# Side-chain replacements in a minibinder against a bacterial DUF4440 protein

The starting design was an 85-residue minibinder, modelled with two helices against a bacterial DUF4440 domain-containing protein.

Target: MAAHRPEECDLHIFDAIKTKDLEAAVALYETNATFFLESGEVATGQAAIREALRGWMALEDPQFTTPLQVFFNADQDLAILRGSWTAIAKGPDGAPTKIAGKNIEVVRRQPDGTWRFVIDHPRGAD

Starting design: SDDPNLTDPERKRRNRKNPENQRIRAILEIIAEILDILMNIVFEILPILEEIGGPIAEELIEIAYKINSVLQDAYTAVLRALDAL

The binder's second helix supplied most of the interface. At one end, its Glu62 formed a salt bridge with target Lys98. Binder Tyr65, Asn68, Ser69 and Gln72 hydrogen-bonded to the target loop spanning Asp61 to Pro67, against which Phe43 of the binder's first helix also rested. Further along, binder Asp73, Tyr75, Thr76 and Leu79 met the target's helical stretch from Glu8 to Lys18, while Arg80 and Asp83 reached target Met1 and His4.

All structures and binding outcomes described here came from computational predictions rather than measurements.

## 1. F43Y and N68L

Introducing F43Y and N68L was predicted to lower binding, and the starting design remained the running best. Binder Tyr43 gained a hydrogen bond to the backbone of target Phe64, but Leu68 could not reproduce the asparagine's bonds to that backbone and to target Gln63. Binder Tyr65 and Ser69 also lost their hydrogen bonds. Disruption of this polar network probably mattered, although the two replacements were not separated.

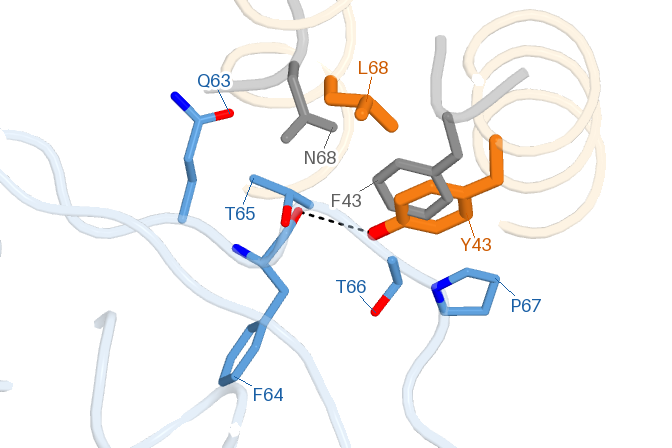
F43Y and N68L beside target Gln63 to Pro67, with old side chains gray, new ones orange and target residues blue. The close-ups each come from a single predicted structure, whose polar contacts are dashed; the text follows the consensus of the predictions, so the two can differ.

## 2. R80Y

With R80Y, the mutant ranked far below the running best in predicted binding and was dropped. Binder Arg80 had rested against target Met1, whereas the mutant could not be placed reliably. A rigid, neutral ring may be a poor substitute for a flexible, positive side chain near target Asp15.

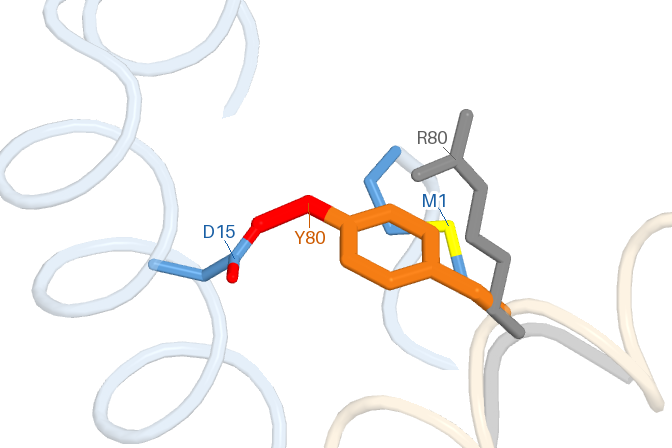
R80Y with target Met1 and Asp15.

## 3. D36E and R80K

For D36E with R80K, predicted binding moved upward, and both replacements entered the running best. Binder Lys80 kept the contact with target Met1 and added a salt bridge to Asp15, although binder Leu79 lost touch with target His12. Position 36, in the binder's first helix, had no consistent target contact before or after. The salt bridge was the likelier cause, but neither replacement was tested alone.

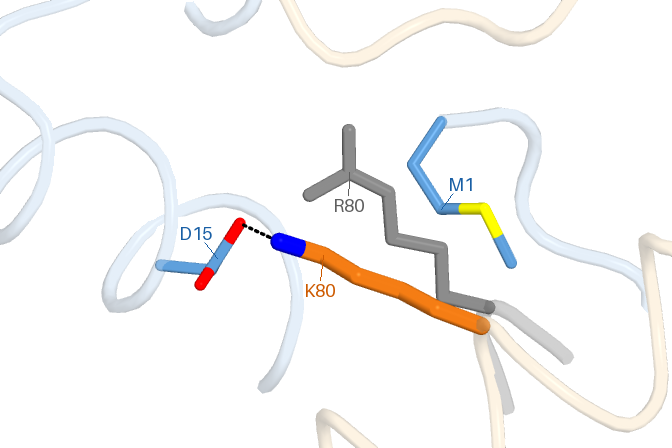
R80K with target Met1 and Asp15.

## 4. Q72Y

Q72Y was predicted to be strongly detrimental to binding relative to the running best and was not kept. Binder Gln72 had lain against target Gln63 and Phe64, hydrogen-bonding to the latter's backbone. The mutant gave no dependable binding arrangement, perhaps because a ring could not match the slender amide's fit.

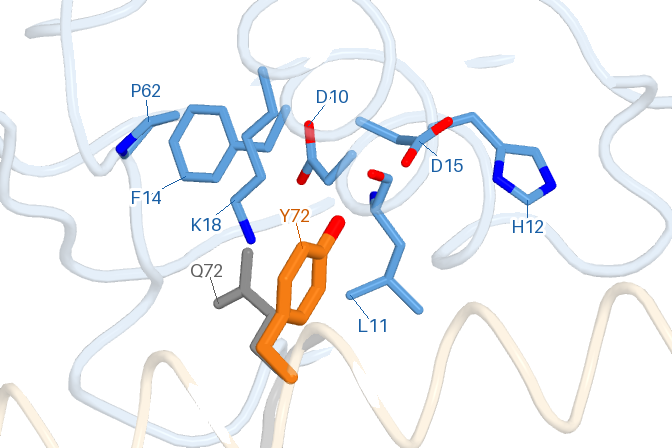
Q72Y overlaid on the earlier pose, with target residues including Leu11, Phe14, Asp15, Lys18 and Pro62.

## 5. D3E and L46M

D3E with L46M gave essentially no change in predicted binding, and neither was carried forward. Binder position 3, in a loop, made no lasting target contact with either side chain. In the binder's first helix, Leu46 had packed against target Thr65, which Met46 only grazed, apparently at little cost.

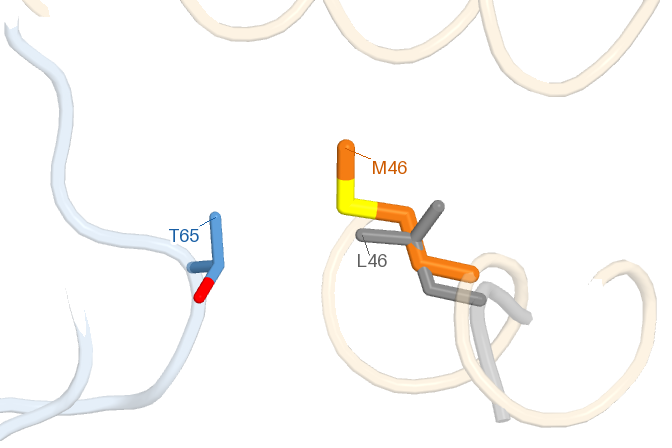
L46M with target Thr65.

## 6. D83E

Relative to the running best, D83E made a roughly equivalent binder in the predictions, so Asp83 stayed. The longer glutamate traded a hydrogen bond with target His4 for contact with target Met1, and binder Tyr65 lost contact with target Thr65. This end of the second helix seemed to accept either acid.

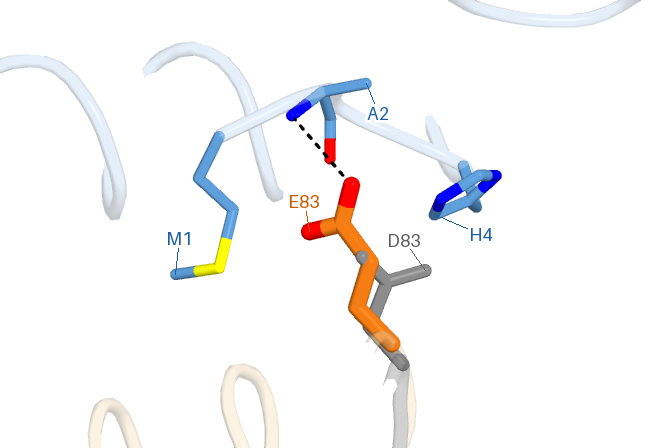
D83E with target Met1, Ala2 and His4.

## 7. N68Y

Introducing N68Y sharply lowered computed binding, and the running best stood. Binder Asn68 had hydrogen-bonded to target Gln63 and the Phe64 backbone. The mutant's placement was uncertain, but tyrosine probably could not supply the short-range polar contacts of a compact amide.

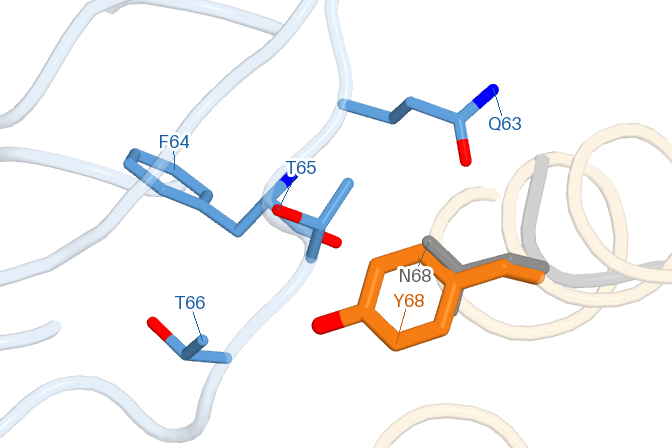
N68Y overlaid on the earlier pose, with target Gln63 to Thr66.

## 8. N68L and T76F

With N68L and T76F, predicted binding fell far below that of the running best, and both were discarded. No reliable complex emerged. Leucine removed the binder amide that engaged target Gln63 and Phe64, while phenylalanine put a large ring where binder Thr76 had met target Asp15. Either or both could have been responsible.

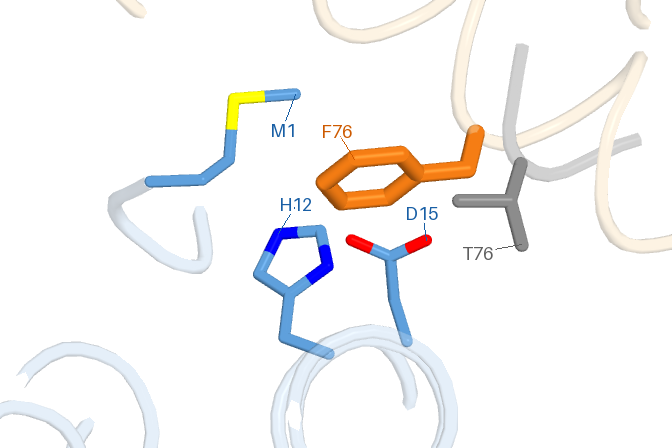
T76F with target Met1, His12 and Asp15.

## 9. Q72H

For Q72H, the direction of predicted binding was steeply downward, so the binder kept Gln72. The mutant had no well-defined position on the target. Histidine can form hydrogen bonds, but its stiffer ring may not reach the backbone of target Phe64 as glutamine did, suggesting that polarity alone was insufficient.

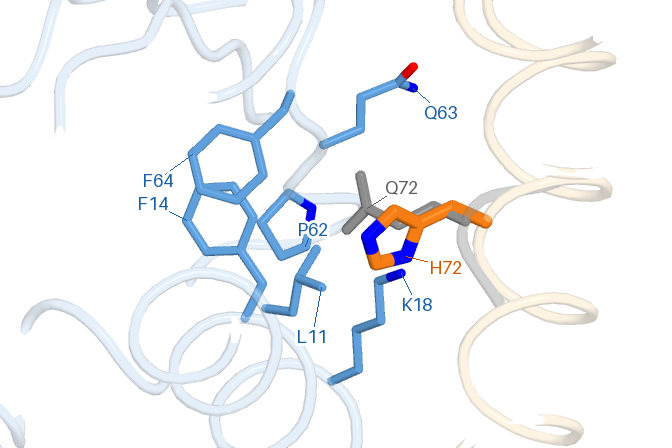
Q72H overlaid on the earlier pose, with target Leu11, Phe14, Lys18 and Pro62 to Phe64.

## 10. L79A

L79A was modelled as highly unfavorable for binding, leaving the running best unchanged. Binder Leu79 had packed against target Glu8, which alanine scarcely reached. Binder Asp83 now lay close to that same glutamate, and Tyr65 lost contact with target Thr65. Lost packing and repulsion between the acids plausibly combined.

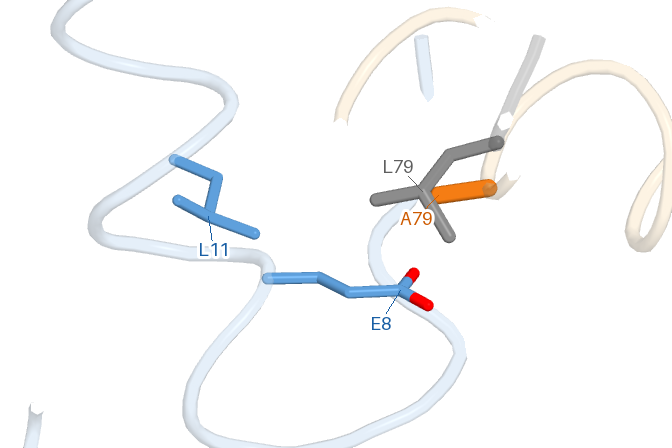
L79A with target Glu8 and Leu11.

## 11. S69N and K80A

S69N with K80A yielded a much worse predicted binder, which was set aside. Binder Ser69 had hydrogen-bonded to target Asp61, and Lys80 had paired with target Asp15. Alanine cannot form that salt bridge, but the mutant could not be positioned with confidence, and each replacement's share remained unknown.

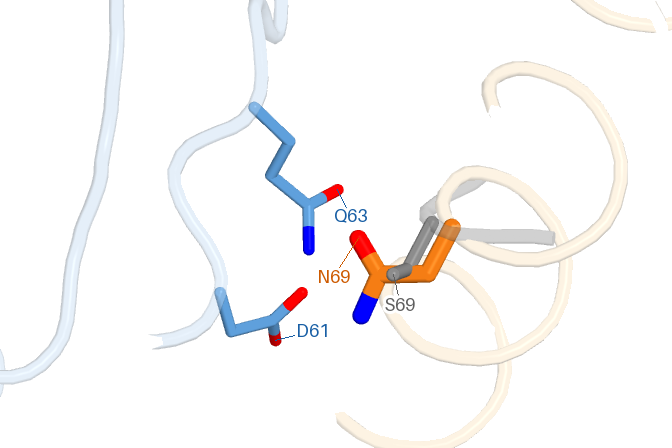
S69N overlaid on the earlier pose, with target Asp61 and Gln63.

## 12. K80L

Relative to the running best, K80L made a far poorer predicted binder and was rejected. Binder Leu80 still touched target Met1, but the salt bridge to Asp15 disappeared, and binder Asp83 came near the like-charged target Glu8. Together with R80Y, this suggested that the position needed positive charge as well as packing.

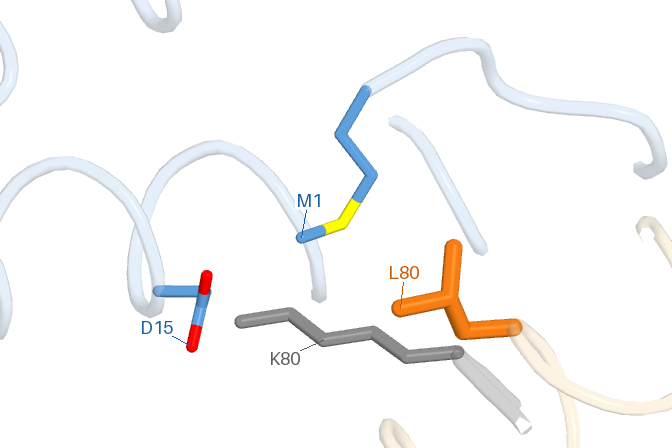
K80L with target Met1 and Asp15.

## 13. L46F

Introducing L46F raised predicted binding, and the mutant became the running best. Like leucine, binder Phe46 lay against target Thr65. Binder Leu79 regained contact with target His12, while binder Phe43 and Tyr65 lost contact with target Phe64 and Thr65, respectively. A broad ring may cover the threonine better than leucine or methionine, although the contacts alone did not explain the gain.

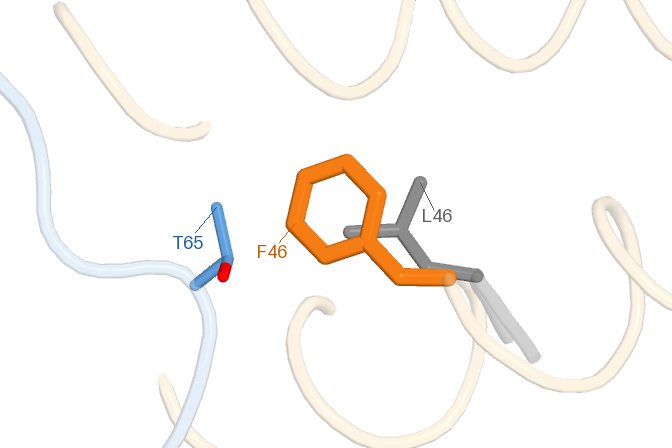
L46F with target Thr65.

## 14. T76V

With T76V, the mutant ranked above the running best in predicted binding and took its place. Binder Val76 rested against target Asp15 just as threonine had, so no new contact accounted for the result. Exchanging a hydroxyl for a methyl preserves the branched shape and may have lowered the cost of shedding water at the interface.

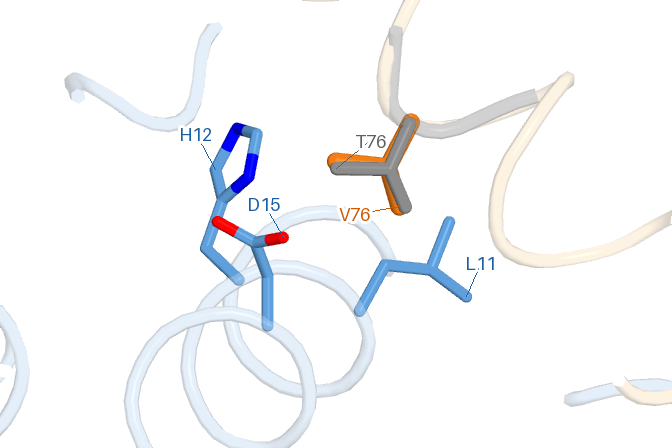
T76V with target Leu11, His12 and Asp15.

## 15. S69K

S69K shifted predicted binding downward and was not retained. Binder Lys69 touched target Asp61 but lost serine's hydrogen bond and formed no salt bridge, despite the opposite charges. Binder Tyr65 regained contact with target Thr65. A short, well-placed hydroxyl seemed to suit this site better than a long charged chain.

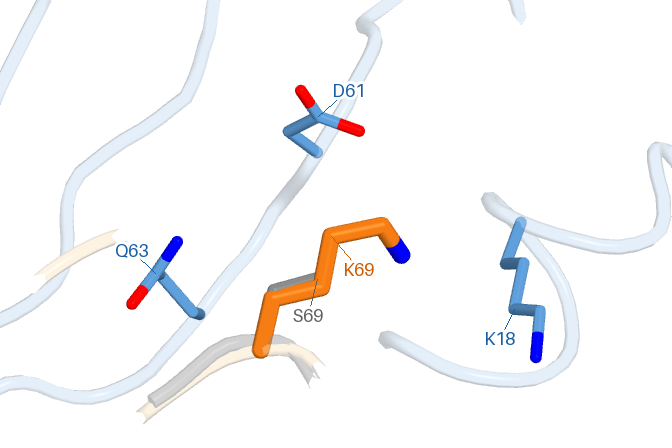
S69K with target Lys18, Asp61 and Gln63.

## 16. Q72R and D73W

Q72R with D73W was predicted to be severely detrimental to binding, and the running best was kept. The mutant had no trustworthy pose. Arginine replaced the binder amide bonded to the backbone of target Phe64, and tryptophan removed the acid paired with target Lys18. Both added bulk, and their effects could not be separated.

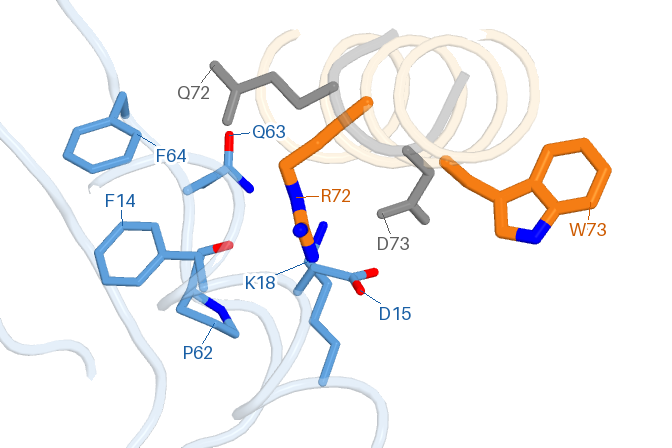
Q72R and D73W overlaid on the earlier pose, with target Phe14, Asp15, Lys18 and Pro62 to Phe64.

## The final design and what the target favors

The best design overall was mutant 14, carrying D36E, L46F, T76V and R80K. Its predicted binding was far better than that of the starting design, and its interface was modelled with confidence.

Final design: SDDPNLTDPERKRRNRKNPENQRIRAILEIIAEILEILMNIVFEIFPILEEIGGPIAEELIEIAYKINSVLQDAYVAVLKALDAL

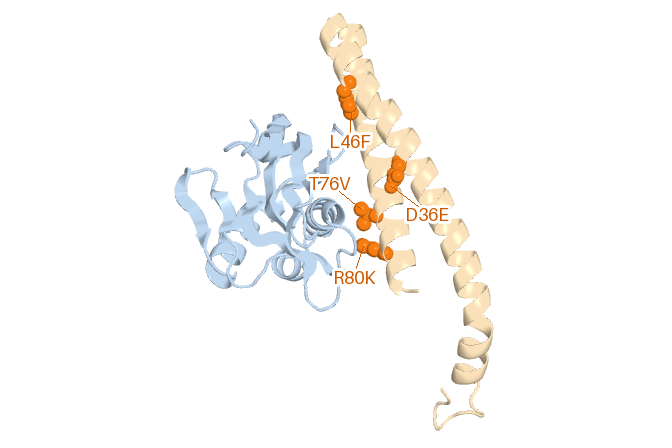
The final complex, with the target pale blue, the binder pale orange and side chains that differ from the start as orange spheres.

Along the target's Asp61 to Pro67 loop, the predictions favored precisely sized hydrogen-bonding groups: binder Asn68, Ser69 and Gln72. Beside them, aromatic Phe43 and Phe46 from the binder supplied packing. Against the target helix, they favored a small hydrophobic residue at binder position 76, leucine's bulk at 79, and a positive residue at 80, with lysine reaching target Asp15. Either acid served at binder position 83.

Binder Glu62 and Asp73 paired with target Lys98 and Lys18, and binder Tyr65 and Tyr75 added packing, but none of these was varied alone. The predictions argued against placing rings at binder positions 68 or 72, lysine at 69, alanine at 79, or a neutral residue at 80.